Replacing residues in a minibinder against a Streptomyces peptidase inhibitor

The target, a Streptomyces protein of peptidase inhibitor family I36, or possibly one domain of it: MAGPATADSSGASAAECPPGGSLCLYEGTDFTGERFTVSSLGPGGVCVSLVDHGWGDRARSAINTHSGHAAMFLNDDCLGGPYQVPGNSSLADFGSFVPKSVWVPAD

The starting binder, 77 residues long: MLIKYKFAGKYFEKSDKGLRSLAVEDEDGNLYFVDFKYDPETGKYNFVGAWKMSPDGNVSKVKKIYLDFDNQEAIVQ

Structure prediction before any mutation:
Amino acid sequence: MAGPATADSSGASAAECPPGGSLCLYEGTDFTGERFTVSSLGPGGVCVSLVDHGWGDRARSAINTHSGHAAMFLNDDCLGGPYQVPGNSSLADFGSFVPKSVWVPAD
Amino acid sequence: MLIKYKFAGKYFEKSDKGLRSLAVEDEDGNLYFVDFKYDPETGKYNFVGAWKMSPDGNVSKVKKIYLDFDNQEAIVQ
């Protein structure tokens, strides 16, 4: 059962990840290309399927403006081991890692 | 090791292969991502694997976790 979340695909906007509680996934490395943004809307963290939103295997970089760590997963539905995106940090190049789902902390 | 936990997101989600994941958070802020498989012959969810992600960012594999949903406690091995 998925908790409440927002998921947003903003075309071509490469630079602006909202401060204070967003995980921004970018289609290109170095935060370029289309952006897909994930936030928890509820009191707890949430797993979001990128596949269900048409973003499976598409993201190549990320910015995390949550204070807590987020996690990316090679499998859908947050199955398997997490690949961390540290709080208030970014990953400019996922290398060979291509996520199908993510978990984000609350606010 | 005995922990108290709260649910930290998705649990028992759909999967065509009967796989489900669950996230729980202990009182120290450690997150456990726990995978189960549904066995239609027994009607039970069987442990597949789990990973602990600590507040400092370390990720390690958990040997086994036994979740008590009624008391929100778990035994972590």

The site on the target combined strand residues, including A71, F73, Q84 and W103, with loops, notably the stretch from D76 to P82. The binder faced it with four strands and their connecting loops. All structures were modeled, and every effect on binding is a computed estimate, untested by experiment. Each trial was built on the reference, the best design up to that point. Residues belong to the binder unless marked as the target's.

Trial 1 replaced K with Q at position 10 and A with V at position 23. K10, in strand 1, had rested against target A2, and A23, in strand 2, against target W103. Per the model, the pair probably did not alter affinity, and the reference stood. Q10 only grazed the target, V23 still met the tryptophan, and F33 picked up target A71. There seemed to be room for a slightly larger nonpolar group at 23.

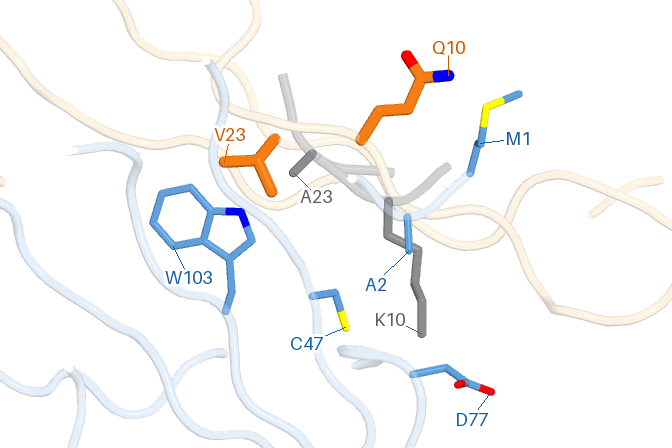
K to Q at 10 and A to V at 23 near target M1, A2 and W103, with old side chains gray, new ones orange and target residues blue. Each close-up shows one of several predicted models, with close polar atoms joined by dashes; some don't hold up in repeat predictions, and the text doesn't count them.

Trial 2 changed K to I at position 10 and Y to F at position 11, where the tyrosine had no consistent contact. The predicted binding call was no change, so neither was kept. I10 brushed the target's N-terminus, F11 settled against target V46, C47 and W103, and E13 and K14 made new loop contacts. Additional contacts did not necessarily make a better design.

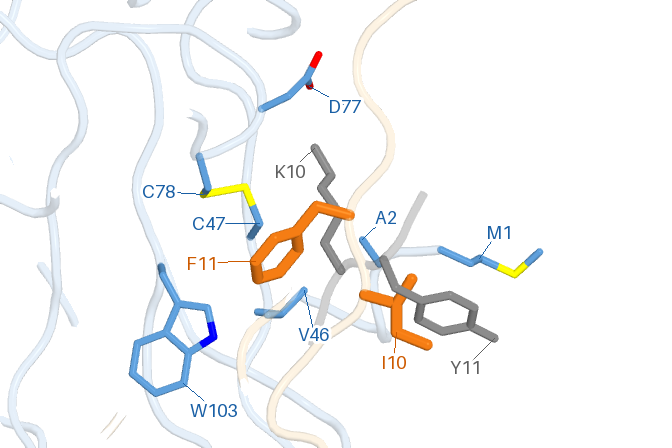
Y to F at 11 and K to I at 10, with target A2, V46, C47 and W103.

Trial 3 changed E to R at position 13 and M to E at position 53. E13, in a loop, had hydrogen-bonded to the backbone of target M1 and A2, while M53, in strand 4, lay against target Q84. The variant's predicted effect was to reduce binding, and it was dropped. No reliable complex emerged. Reversing a charge may have broken the hydrogen bonds, or glutamate may have suited methionine's packing role poorly.

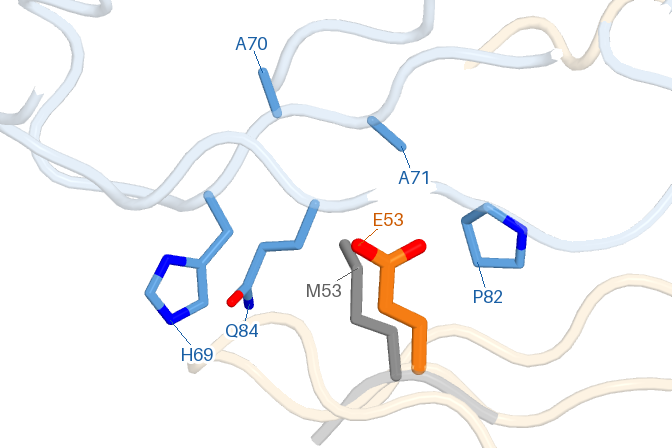
M to E at 53, overlaid on the reference pose, near target H69, A71 and Q84.

Trial 4 changed L to V at position 19, in strand 2, and L to Q at position 31, in strand 3. These leucines had touched target L79 and W103, respectively. Under these replacements, the interface was expected to become much weaker, and they were discarded. The model could not place the binder with confidence, plausibly because one greasy contact was shortened and the other made polar.

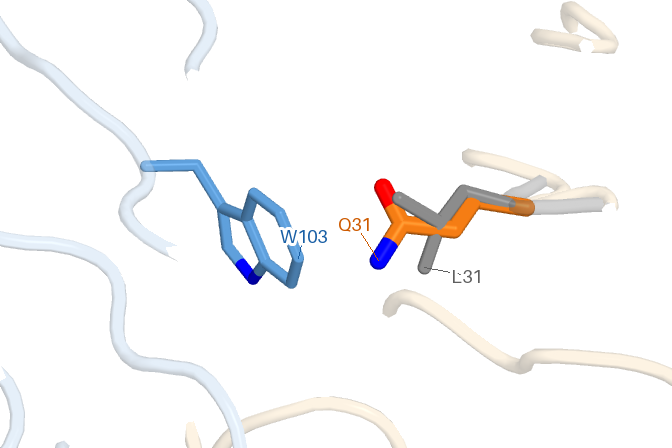
L to Q at 31, overlaid on the reference pose, beside target W103.

Trial 5 changed K to G at position 10, Y to F at 11, A to E at 23 and W to F at 51. Besides the contacts of K10 and A23, this involved W51, in strand 4, which covered target G80, G81 and P82. Per the model, the set probably lowered affinity sharply, and it was rejected. The docking was uncertain. F11 had been tolerated before, so suspicion fell on a flexible glycine in a strand, a charge against the target's tryptophan, or the smaller ring at 51.

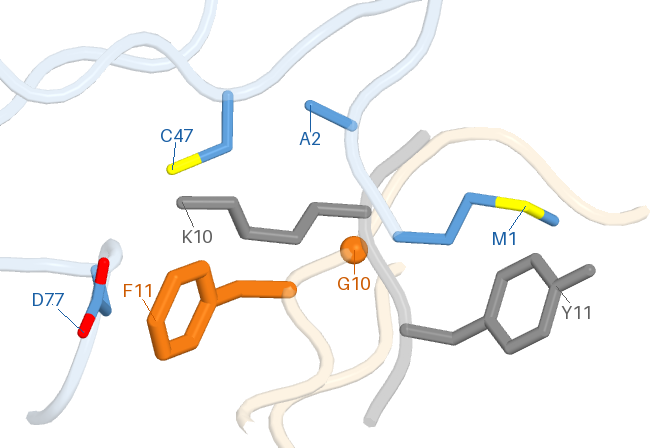
Y to F at 11 and K to G at 10, overlaid on the reference pose, near target A2, C47 and D77.

Trial 6 changed A to I at position 8 and M to I at position 53. The backbone of A8, in strand 1, had hydrogen-bonded to target W103, and M53 had met target Q84. The computed binding call was a large loss, leaving the reference in place. No dependable pose was found. Isoleucine branches close to the backbone and may have fitted badly at either position.

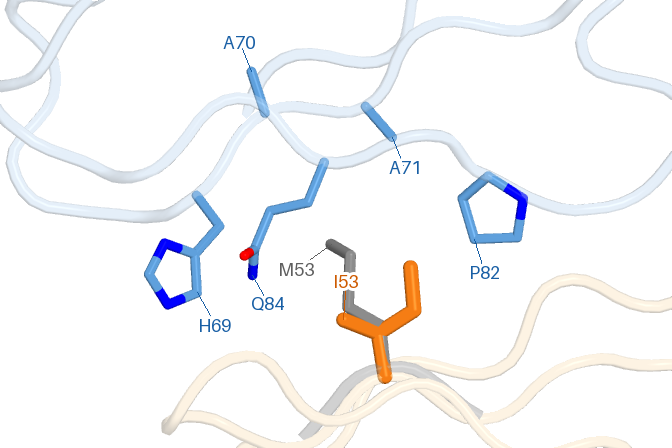
M to I at 53, overlaid on the reference pose, near target H69, A71 and Q84.

Trial 7 changed A to V at position 8, beside target W103, and S to W at position 21. S21, in strand 2, had hydrogen-bonded to the backbone of target D77 and touched target L79. The variant was predicted to reduce binding greatly and was set aside. Its placement was unresolved. Tryptophan likely crowded the serine's small niche, although valine could also have contributed.

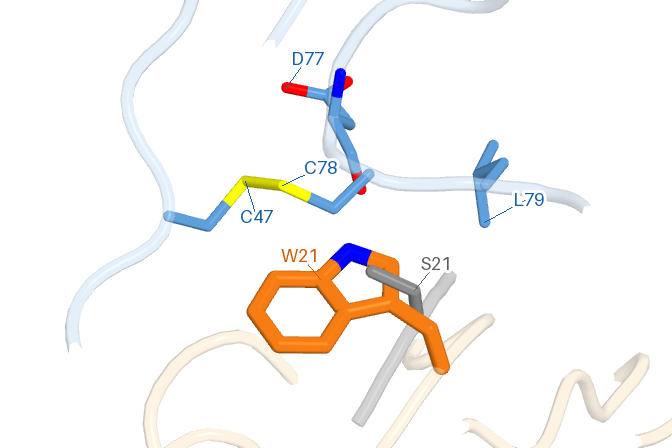
S to W at 21, with target D77, C78 and L79.

Trial 8 changed A to K at position 8, G to N at 18, E to K at 41 and Q to K at 72. Only A8, through its backbone bond, had engaged the target. Under these replacements, the modeled interface became neither stronger nor weaker, and the reference stayed. The pose shifted, F33 reached target A71, and none of the new residues held a contact. The bond from position 8 thus appeared dispensable.

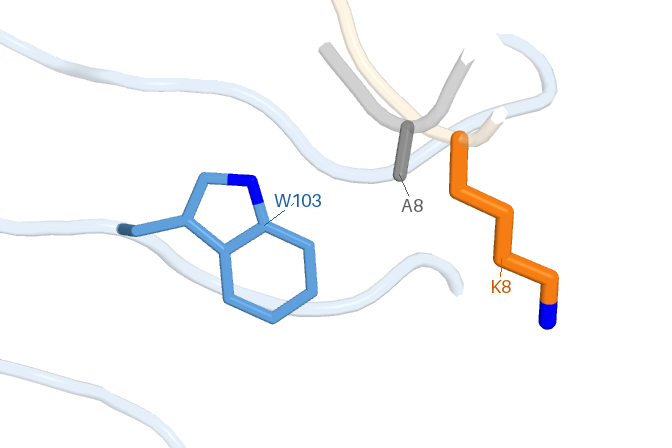
A to K at 8, with target W103.

Trial 9 changed Y to F at position 11, which lacked a stable contact, and F to Y at position 33. F33, in strand 3, had nestled against target F73, P82 and W103. Per the model, the pair probably lowered affinity steeply, so it was abandoned. No credible complex formed. Since F11 was tolerated in trial 2, Y33 was the likelier cause: its hydroxyl may have been buried among nonpolar rings without a hydrogen-bonding partner.

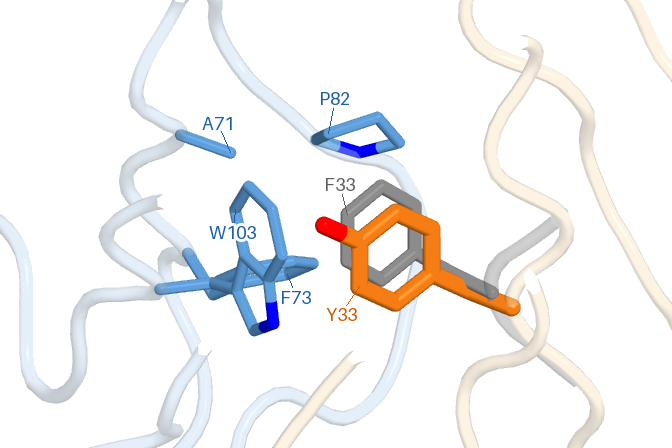
F to Y at 33, overlaid on the reference pose, among target A71, F73, P82 and W103.

Trial 10 changed K to E at position 10, Y to V at 11, K to A at 14 and F to I at 33. K10 had touched target A2, K14 had skimmed target D52 and D77, and F33 had occupied its aromatic patch. The predicted call was a heavy loss, and nothing was retained. With no trustworthy pose, the causes were open, but losing the flat ring at 33 or positive charge near the target's aspartates could have mattered.

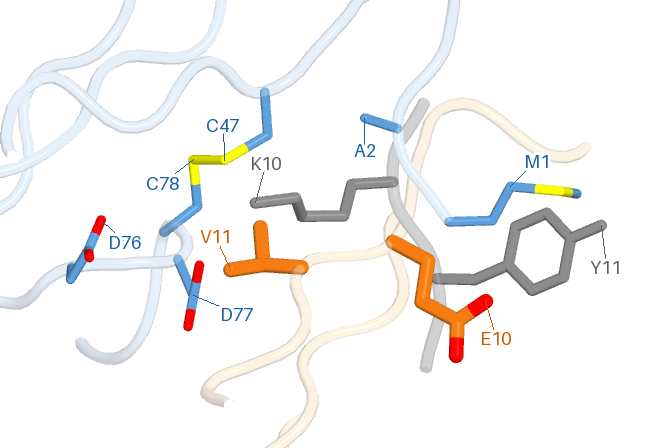
Y to V at 11 and K to E at 10, overlaid on the reference pose, near target A2, C47 and D77.

Trial 11 changed R to L at position 20, F to W at 33, W to T at 51 and G to S at 57. R20 had grazed target L79, both rings had met target P82, and the backbone of G57 had bonded to target Q84. The variant was expected to reduce binding severely and went no further. The model found no convincing arrangement. Tryptophan may have overfilled one space while threonine left the other uncovered.

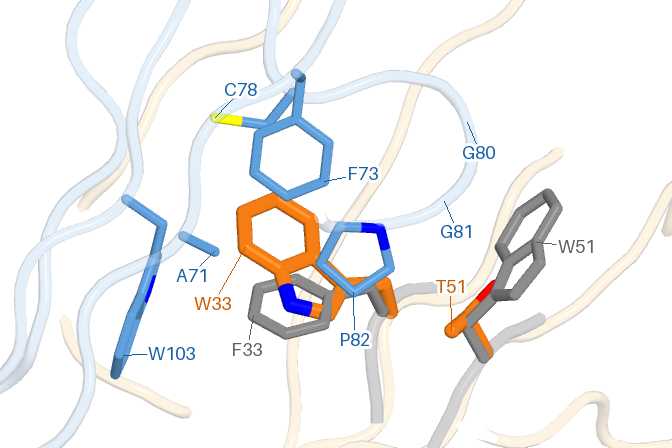
F to W at 33 and W to T at 51, overlaid on the reference pose, with target F73, G81, P82 and W103.

Trial 12 changed D to N at position 35 and S to P at position 54. D35, in strand 3, had touched target L79 and hydrogen-bonded to the backbone of target G80, while S54, in a loop, grazed target H69. Under this pair, the predicted interface became stronger, and the variant became the reference. N35 kept both contacts, and P54 lightly brushed target H69 and Q84. A neutral amide may be cheaper to bury near an acidic loop, or proline may have stiffened the binder's turn.

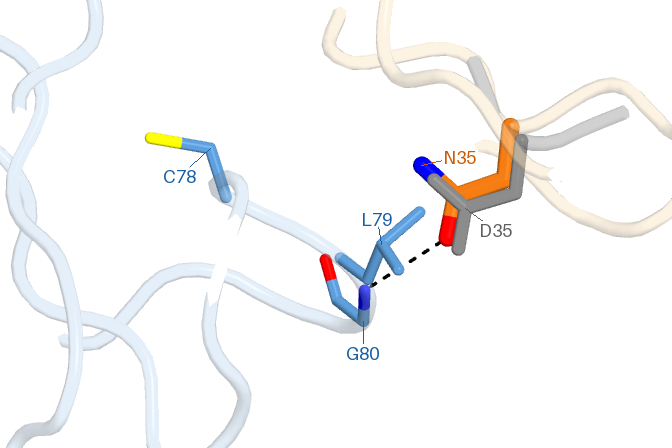
D to N at 35, with target C78, L79 and G80.

Trial 13 changed A to S at position 8, Y to T at 11, N to Q at 35 and W to A at 51. A8 had bonded to target W103, Y11 by now lay against target M1 and A2, and N35 and W51 held the target loop around G80. Per the model, the set probably lowered affinity substantially, and it was not adopted. The pose was indeterminate. Removing two large rings was a plausible cause, as was lengthening the amide at 35.

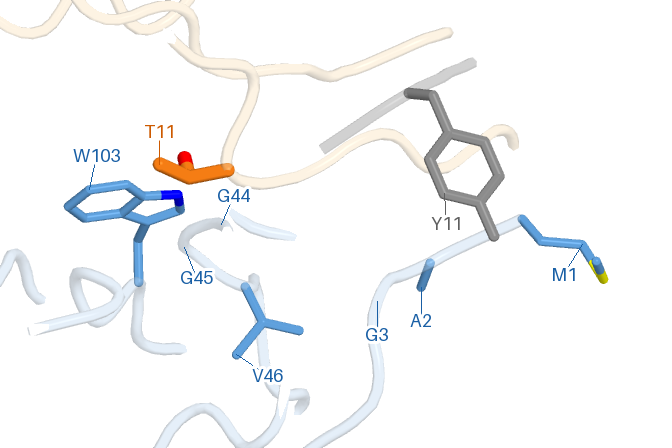
Y to T at 11, overlaid on the reference pose, near target M1, A2, V46 and W103.

Trial 14 changed L to Y at position 19, against target L79, and L to F at position 67, in strand 5 and without a lasting contact. The computed call was a gain, and both entered the reference. Y19 still met target L79, F67 stayed clear of the target, and F33 added target A71. Tyrosine may have given the leucine a broader surface, though an indirect effect of F67 was also possible.

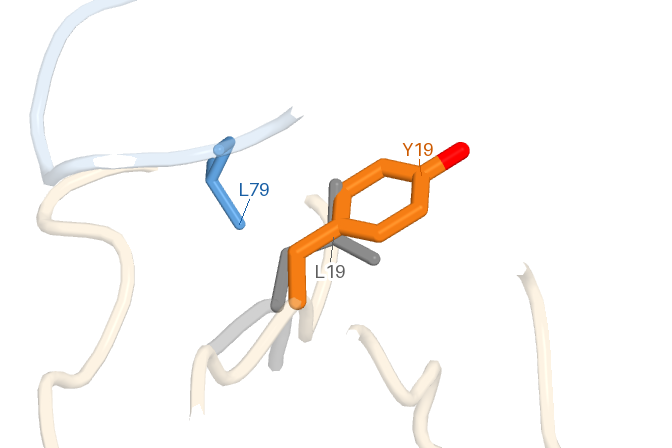
L to Y at 19, beside target L79.

Trial 15 changed A to D at position 8, K to Y at 10, L to V at 31 and N to K at 71. A8 and L31 had contacted target W103, whereas K10 and N71 had no regular partner in this reference. The variant was predicted to improve binding and became the reference. D8 gave up the backbone bond and leaned on target G45, while Y10 and K71 held no contact. V31 kept the tryptophan and A23 regained it, so the shorter side chain perhaps let the sheet sit closer.

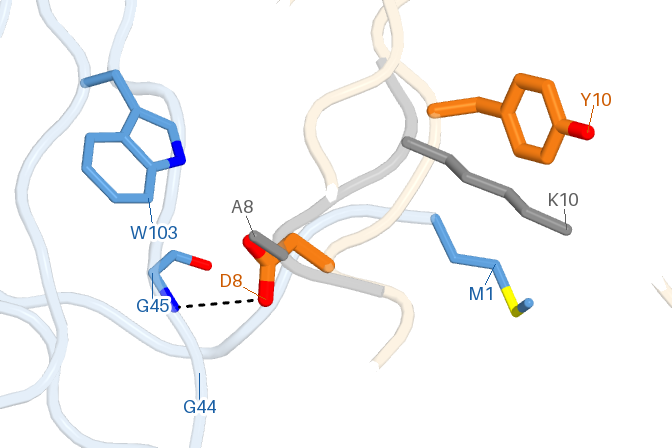
A to D at 8 and K to Y at 10, with target G44, G45 and W103.

Trial 16 changed F to M at position 12, which grazed target D77 from strand 1, and S to I at position 15, a loop residue off the interface. Under these replacements, the modeled interface became weaker, and the reference was unchanged. M12 grazed the same residue and I15 found no partner, so the contacts did not explain the result.

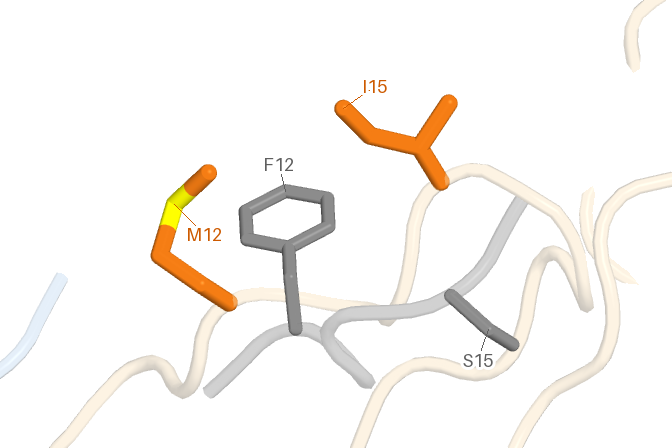
F to M at 12 and S to I at 15, with no target residue close enough to draw.

Trial 17 changed Y to K at position 10 and V to L at position 31, restoring two starting residues. Only V31 had touched the target, at W103. Per the model, this probably lowered affinity, so Y10 and V31 stayed. L31 still met the tryptophan, but M53 lost it, and K14 lost a salt bridge to target D77. The longer leucine may have displaced its neighbors, though position 10 could equally have mattered.

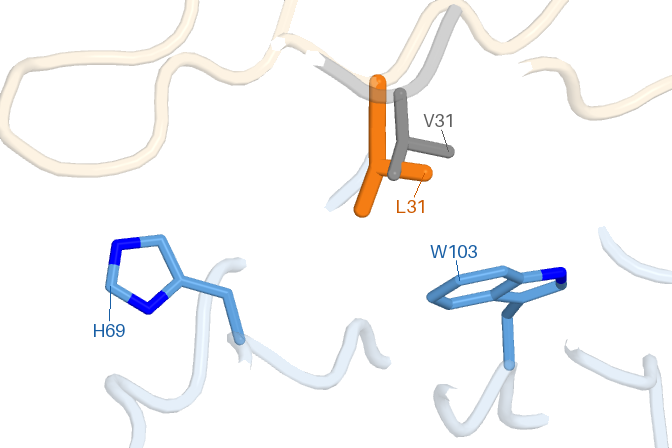
V to L at 31, with target H69 and W103.

The best design came from trial 15 and carried D8, Y10, Y19, V31, N35, P54, F67 and K71. It had a confidently modeled interface and was predicted to bind far better than the start.

Its sequence: MLIKYKFDGYYFEKSDKGYRSLAVEDEDGNVYFVNFKYDPETGKYNFVGAWKMPPDGNVSKVKKIYFDFDKQEAIVQ

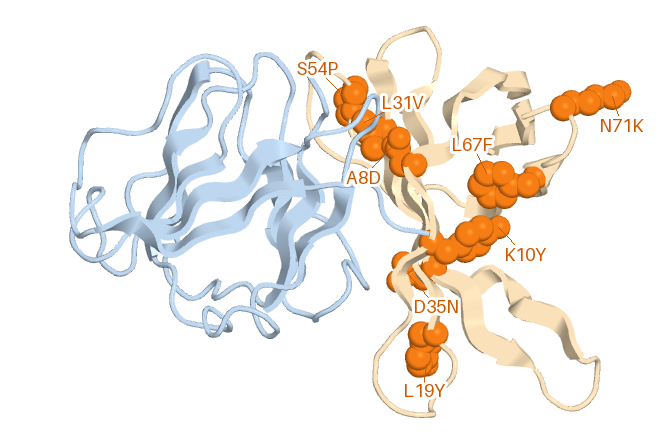
The final complex, with the target pale blue, the binder pale orange and side chains that differ from the start as orange spheres.

The predictions favor a nonpolar center: F33 against target A71, F73, P82 and W103, with compact A23 and V31 and flexible M53 also surrounding the target's tryptophan. Along the target loop from L79 to P82, they favor the broad rings of Y19 and W51, with a short amide, N35, bonding to the backbone of target G80. At the edges, positive K14 paired with target D52, D76 and D77, Y11 bonded to the backbone of target C47, and the backbones of P55 and G57 held target H69 and Q84.

The predictions argue against replacing F33, shrinking W51, putting bulk at 21, or placing polar or charged groups at 23, 31 or 53. Because replacements always came in groups, these preferences are inferences, and none was isolated to a single residue.